Changing a minibinder against adenain

The starting design is an 85-residue helical minibinder that rests its first two helices and its N-terminal loop against the target, adenain, on a surface made mostly of loops.

Target sequence: MNGNQIHFILSRDSTTSPFFKGVYASDKIPFIKEKKYAFVVNSDESSEPGSHWLAFYCENGCIEFFDSFGNPPDFYDSRFHEITLRYPSVCWNSTPLQNLTSNVCGMYCIYFILKRCQGNSLYSIVNNLVHCKTNDFRL

Starting binder sequence: LPNYSPEEVALLDVERLRIAMKNPGDKKLLSDTRKQALRAFKYLAKLYRANGDEKKLAEAKALGEKVGAEWLAVTGKPQAFWNDN

The two are predicted to dock like this:
């Protein structure tokens, strides 16, 4: 799934479109003034082909970072951690969700943003994904 | 729900590359897991240096060298996964 497909889905959905800001390379994230928003970002800068999709969601002074591999924001580009420093509360999923063999990180980001905009908590979303995917996890 | 530490998650990223190298025909997957493993080794070094954990630094270095040898065997190309600084 590429960035144009992610953008098309999230910008046209009536639940996500009011809050969805776009899909960005790690060096192209705009300054966002709104108090409630979501976006998708690639782990790579715009000069590279892209490798891993990640999501941010902000509401009520809490910034949330979603990674289907379960890494924290400061694992990646320094700009991701810098975004979290603007907020009094920061959360991320620490449970790996994605198996080795799938290029589905974009689908995980879409699912997260959709369910979060529907009012489901980060924990509830991760818990549902774990129950759907635990049999595929091979380490 | 199992709760993973950032250290454990980073080590899973390394293991994903090692599994991908057992079936290297998917070049996009191999490239993506290589990038993620490089990030993981950088993160583990930062974590272990901050904690002063010399034993874990040595173990992570040895793992990085082993993974580098595996990468060379599979791809014919060198890749350093561990940087002493």
């Amino acid at each position: 799934m590429n960035g144009n497909q992610i953008h098309f889905i999230l910008s046209r959905d009536s639940t996500t479109s009011p809050f969805f800001k776009g899909v960005y390379a790690s060096d192209k994230i705009p300054f966002i003034k709104e108090k409630k928003y979501a976006f998708v970002v690639n782990s790579d800068e715009s000069s590279e082909p892209g490798s891993h999709w990640l999501a941010f969601y902000c509401e009520n002074g809490c910034i949330e970072f979603f990674d289907s591999f379960g890494n924290p924001p400061d694992f990646y580009d320094s700009r991701f951690h810098e975004i979290t420093l603007r907020y009094p509360s920061v959360c991320w999923n620490s449970t790996p969700l994605q198996n080795l063999t799938s290029n589905v990180c974009g689908m995980y980001c879409i699912y997260f943003i959709l369910k979060r905009c529907q009012g489901n908590s980060l924990y509830s979303i991760v818990n549902n994904l774990v129950h759907c995917k635990t049999n595929d996890f091979r380490l | 729900l199992p709760n993973y530490s950032p250290e454990e998650v980073a080590l899973l990223d390394v293991e994903r590359l090692r599994i991908a190298m057992k079936n290297p025909g998917d070049k996009k997957l191999l490239s993506d897991t290589r990038k993620q493993a490089l990030r993981a080794f950088k993160y583990l070094a930062k974590l272990y240096r901050a904690n002063g954990d010399e034993k874990k630094l040595a173990e992570a270095k040895a793992l990085g060298e082993k993974v580098g040898a595996e990468w060379l065997a599979v791809t014919g190309k060198p890749q350093a996964f561990w940087n002493d600084n």

The binder's N-terminal loop runs along target S94 to P96, and helix 1 lies across target F69 to P72 and L100. Helix 2 covers target F75 and Y76, with salt bridges to target D44, E48 and D74 on either side. Below, residues belong to the binder unless marked as the target's.

All structures and effects on binding described here come from computation, not from measurement. Each variant is built on, and compared with, the best design so far, called the reference.

1. What does D13N/L29A/D32I do to the starting design? It is predicted to boost binding, and becomes the reference. In helix 1, N13 keeps the hydrogen bond to target N71 and adds contact with target F75, where a neutral amide may be easier to bury than a charge. In helix 2, I32 trades target S51 for F69, A29 stays at the fringe, and R39 loses hydrogen bonds to the target S43 and S51 side chains. No single change can be credited.

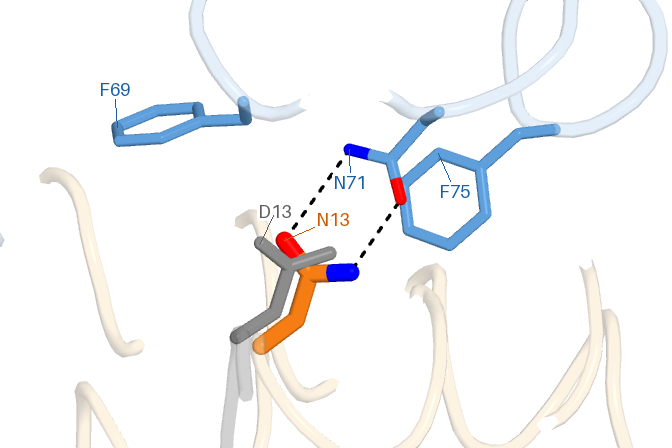
D13N beside target F69, N71 and F75, with the old side chain in gray, the new one in orange and target residues in blue. Throughout, dashed lines are the polar contacts of just the one model drawn; only those that persist from model to model count as bonds in the text.

2. How does L12Q/Q36N/W71F compare? This variant is predicted to bind worse. Q12 still rests on target P96, and position 71 in helix 3 makes no lasting contact either way. The likelier cause is in helix 2: N36, one carbon shorter than glutamine, touches target F75 but gives up target F69 and the hydrogen bond to target Y76.

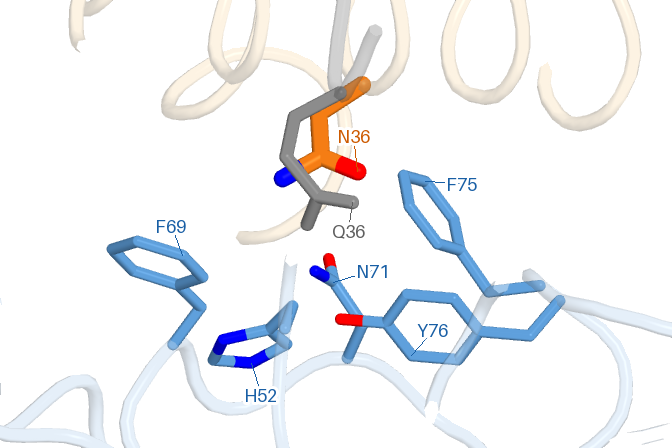
Q36N among target F69, F75 and Y76.

3. What follows from V9T/Q36Y? The pair is computed to be strongly unfavorable. T9 keeps valine's contacts with target G70 and N71. Y36 spreads over target F69, F75, Y76 and L100, but glutamine's hydrogen bond is gone, R16 leaves target F69, and K35 loses its salt bridge to target E48. The large ring may gain its contacts at its neighbors' expense.

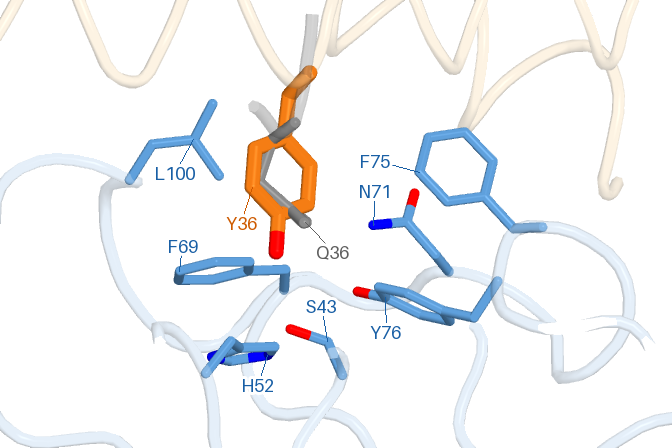
Q36Y with target F69, F75, Y76 and L100.

4. What is the effect of R16Y/R39F/Y43N? It is predicted to diminish binding greatly. F39 stays against target F75 and Y76 but cannot supply arginine's salt bridge to target D44 or its hydrogen bond to the target S43 backbone. N43 holds target F75 while letting go of P72 and D74. Y16 finds a hydrogen bond to the target Q98 backbone, apparently too little to compensate.

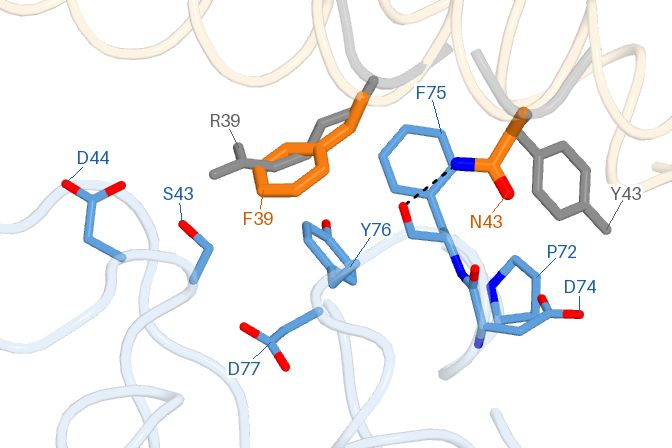
R39F and Y43N near target S43, D44, P72, D74, F75 and Y76.

5. How does Y4L/Y43N fare? Predicted binding is worse. Y4 lay on target P96, whereas L4 has no stable partner, and the loop's hydrogen bonds to target S94 and T95 disappear. N43 bonds to the target F75 backbone but lacks tyrosine's coverage of target P72, D74 and F75. Either missing ring could account for the decline.

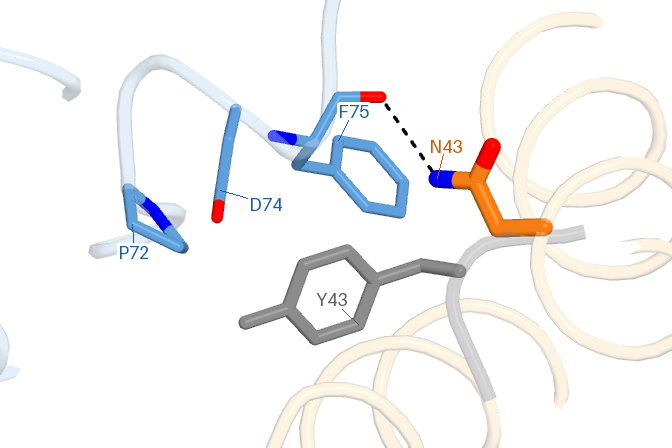
Y43N beside target P72, D74 and F75.

6. What happens with R39K/Y43P? The variant is predicted to bind far worse, and it cannot be placed reliably on the target, so its contacts are unknown. Lysine keeps the charge that R39 offered target D44, but lacks arginine's flat, hydrogen-bonding tip. Proline removes the ring that covered target P72 and F75, and may also distort helix 2.

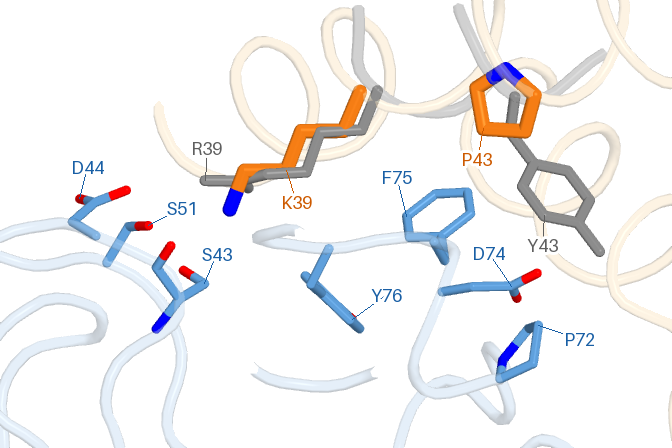
R39K and Y43P, laid onto the reference's pose, near target D44, P72, F75 and Y76.

7. Where does A10L/K35R/Y43W lead? These changes are computed to be unfavorable. L10 reaches target F75, which alanine only grazed. However, R35 keeps the salt bridge to target D44 without lysine's link to E48, and W43 retains target D74 and F75 without P72. Larger side chains of similar chemistry may fit these sites less exactly.

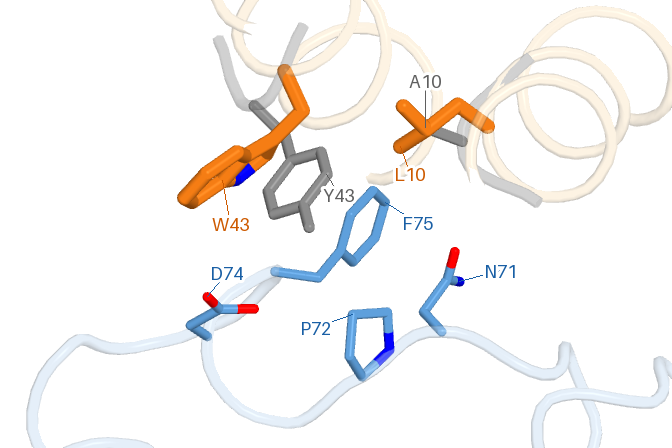
Y43W and A10L around target N71, P72, D74 and F75.

8. What comes of N13I/R39Y/Y43E? Binding is predicted to diminish sharply, with no trustworthy bound arrangement. Isoleucine cannot make the side-chain hydrogen bond that N13 gave target N71, and tyrosine cannot replace the charge of R39 at target D44. E43 also puts an acid where a ring lay against target D74, which could cause repulsion.

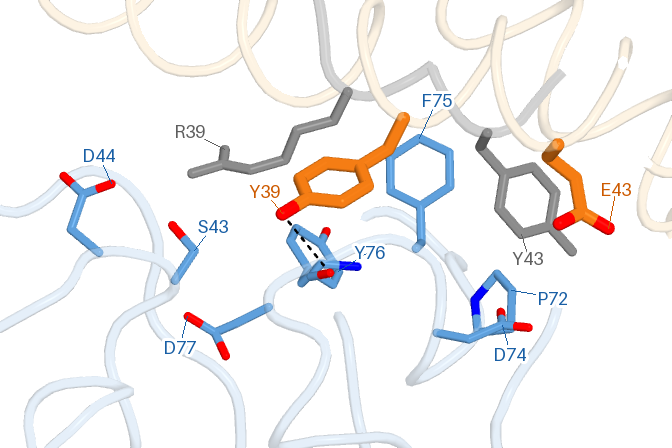
R39Y and Y43E with target D44, D74, F75 and Y76.

9. What about R49K/D84E? Predicted binding is essentially unchanged, and the reference stays. Position 49 in helix 2 and position 84 in the C-terminal loop have no persistent contact with the target before or after. Both changes also preserve charge, which fits the neutral result.

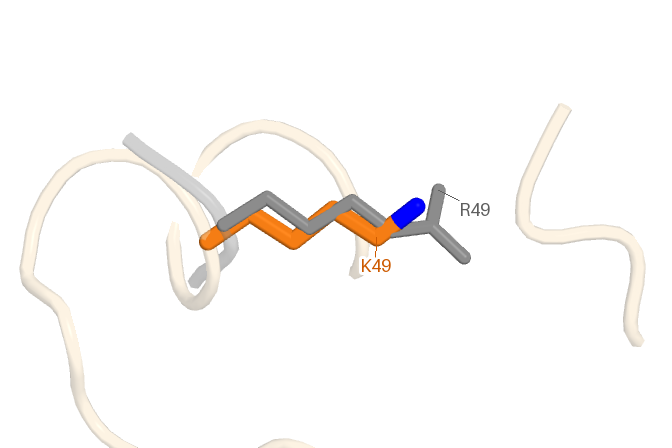
R49K, with no target residue near enough to draw.

10. How does binding respond to L12F/I32E? It is computed to stay about level, so neither change is kept. F12 lies on target P96 as leucine did. E32 gives up isoleucine's contact with target F69 and only brushes target S51 and T101, while K46 gains a salt bridge to target D74. Hydrophobic contact from position 32 thus seems dispensable.

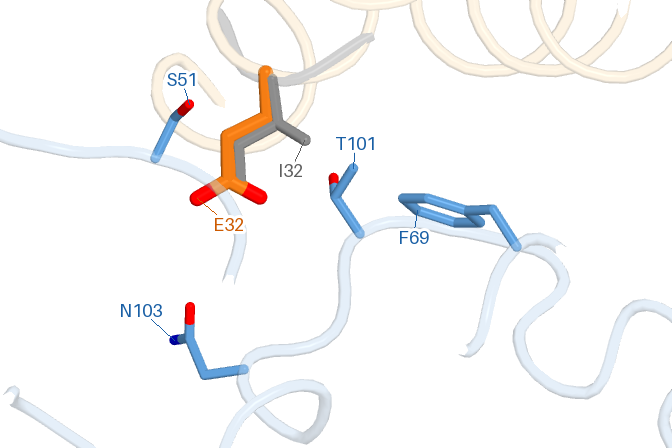
I32E near target S51, F69, T101 and N103.

11. What does Y4F/V9A/Q36N bring? The combination is predicted to bind much worse. F4 preserves the contact with target P96 and forms a backbone hydrogen bond with target S94. The other changes shorten side chains: A9 pulls back from target G70 and N71, and N36 scarcely reaches target F69 and loses the hydrogen bond to target Y76. A looser fit along both helices is a plausible cause.

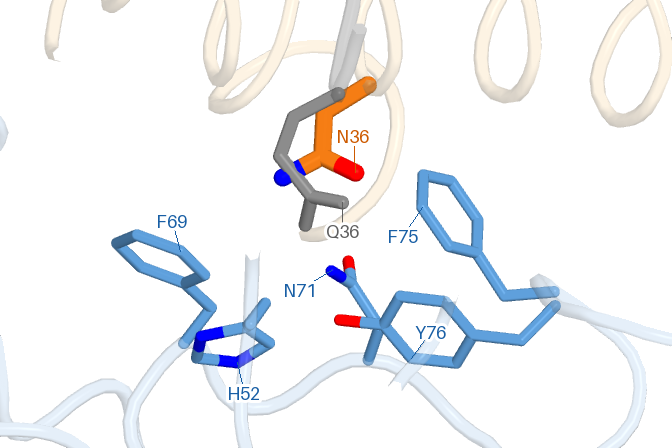
Q36N facing target H52, F69, N71, F75 and Y76.

12. How does V9E/R16F/A40Y turn out? It is computed to be highly unfavorable, and the binder's position is too uncertain to assign contacts. In the reference, V9 fits against target G70 and N71, R16 against target F69 and L100, and A40 against target F75. A buried charge at 9 or crowding by either new ring could spoil that fit.

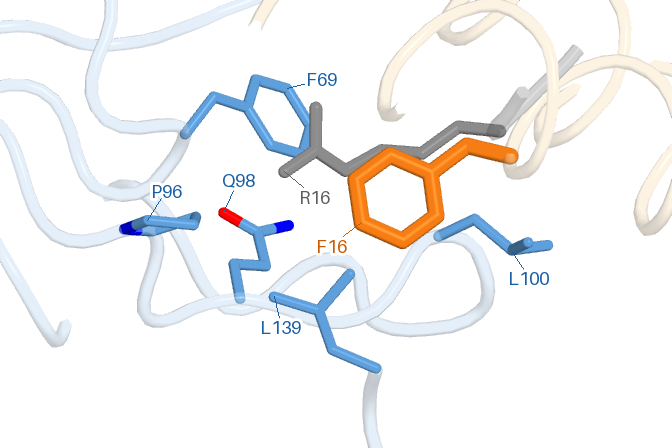
R16F, overlaid on the reference's pose, with target F69, P96, Q98 and L100.

13. What results from I32E/K35L? A large drop in binding is predicted. K35 paired with target D44 and E48, and uncharged leucine forfeits those salt bridges. E32 exchanges contact with target F69 for a hydrogen bond to the target S102 backbone. Because I32E was tolerated alongside L12F, the missing lysine is the likelier cause.

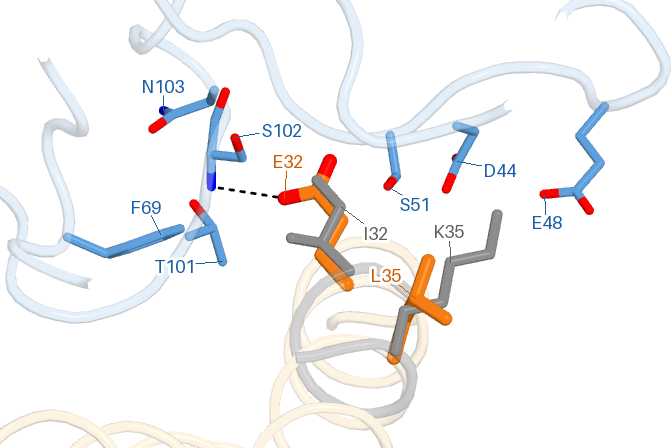
I32E and K35L near target D44, E48, F69 and S102.

14. Where does Y4H/Y43E stand? It is predicted to bind far worse, and no dependable complex emerges. Histidine offers target P96 a smaller, more polar ring than Y4 did. Glutamate again replaces the ring that covered target P72, D74 and F75, possibly setting acid against acid, though the separate effects are unresolved.

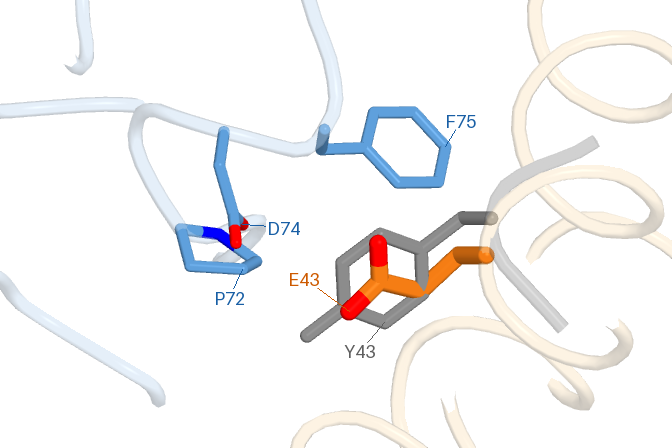
Y43E beside target P72, D74 and F75.

15. What do the changes Y4F/R16Y/R39Y do? Together they are predicted to diminish binding markedly. F4 stays on target P96, and Y16 adds hydrogen bonds to target Q98 and N99. Y39 preserves arginine's contacts with target S43, F75 and Y76, but not the salt bridge to target D44. As in variant 4, that charge looks important, although both variants also carry R16Y, and here N13 leaves target F75.

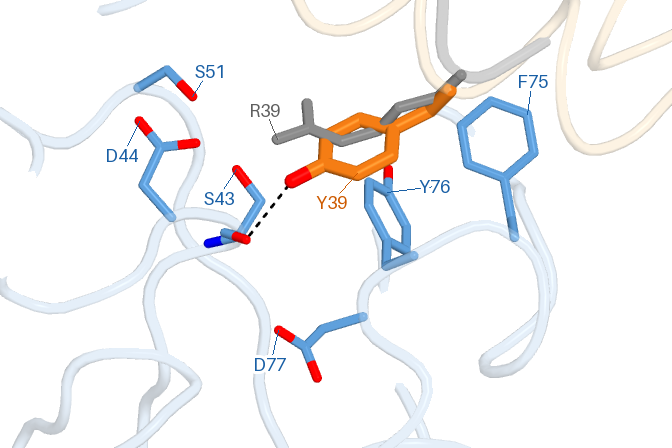
R39Y among target S43, D44, F75 and Y76.

16. How does A29I/Q36N/R39N compare with the reference? It is computed to be very unfavorable. I29 remains peripheral, like the alanine before it. N36 again falls short of bonding to target Y76, and N39 keeps only target F75, dropping arginine's links to target S43, D44 and Y76. Both asparagines appear too short for their sites.

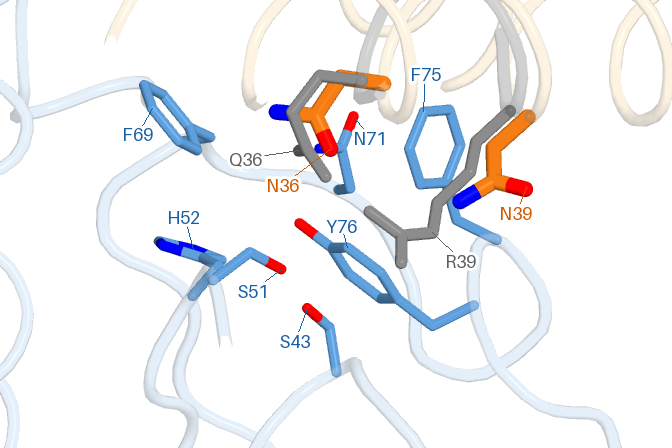
R39N and Q36N with target S43, F69, F75 and Y76.

17. What happens with A29N/I32D? The variant is predicted to bind better, and becomes the reference. D32, the starting residue restored, leaves target F69 to rest on target S51 and hydrogen-bond to target S102. N29 only skims target L100 and T101. Elsewhere, K46 gains a salt bridge to target D74 and N3 loses its bond to target S94. A short polar side chain may suit the serines near position 32, but the two changes are not tested apart.

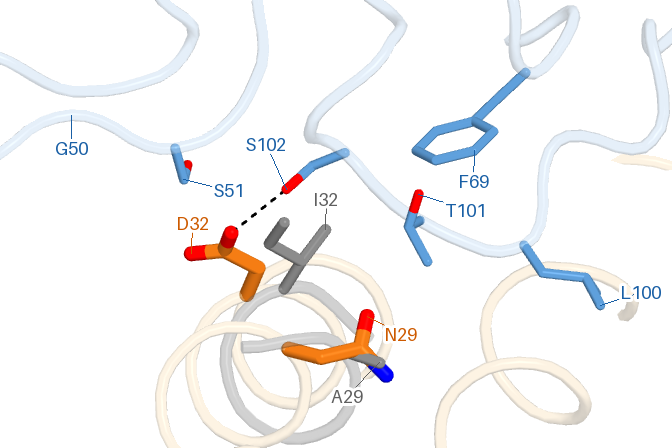
I32D and A29N near target S51, F69, L100, T101 and S102.

18. What is the effect of D32K/A40E/Y43R? It is predicted to diminish binding severely, leaving no credible placement on the target. K32 reverses the charge beside target S51 and S102, E40 puts an acid where alanine sat against target F75, and R43 removes the neighboring aromatic ring. Any of these could contribute.

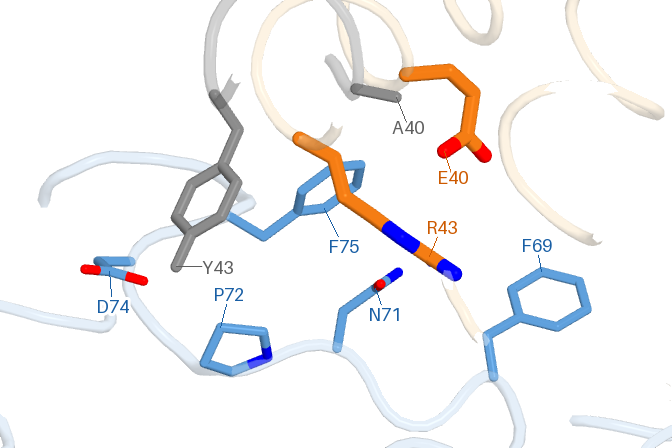
Y43R and A40E around target P72, D74 and F75.

The best design overall is variant 17, which is predicted to bind far better than the start. With position 32 back to aspartate, its net changes are just D13N/L29N.

Final binder sequence: LPNYSPEEVALLNVERLRIAMKNPGDKKNLSDTRKQALRAFKYLAKLYRANGDEKKLAEAKALGEKVGAEWLAVTGKPQAFWNDN

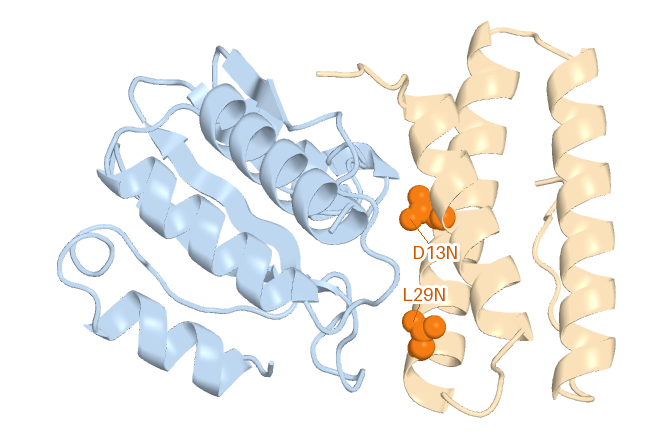
The whole final complex, with the target in pale blue, the binder in pale orange and side chains that differ from the start as orange spheres.

The predictions favor a binder that closely covers target F69, F75 and Y76 and meets the surrounding acids with positive charge. Helix 2 carries much of this interface: lysine at 35 for target D44 and E48, glutamine at 36 to reach target Y76, and arginine at 39 to lie on the aromatic rings while pairing with target D44. Further along, a small alanine at 40 and tyrosine at 43 cover target F75, and K46 meets target D74.

On the other side, the favored design has a ring at 4 against target P96, valine at 9, a neutral hydrogen-bonding asparagine at 13, and arginine at 16 over target F69. Short polar residues suit 29 and 32 at the edge. Position 12 appears to accept another hydrophobic side chain, and conservative changes at 49 and 84 make little difference.

The predictions disfavor removing the positive charge at 35 or 39, shortening or enlarging Q36, replacing Y43, and placing acids at 9, 40 or 43. These preferences are inferred from changes made in combination. Across the variants, extra contact from a bulkier side chain does not appear to repay the loss of a well-placed salt bridge or hydrogen bond.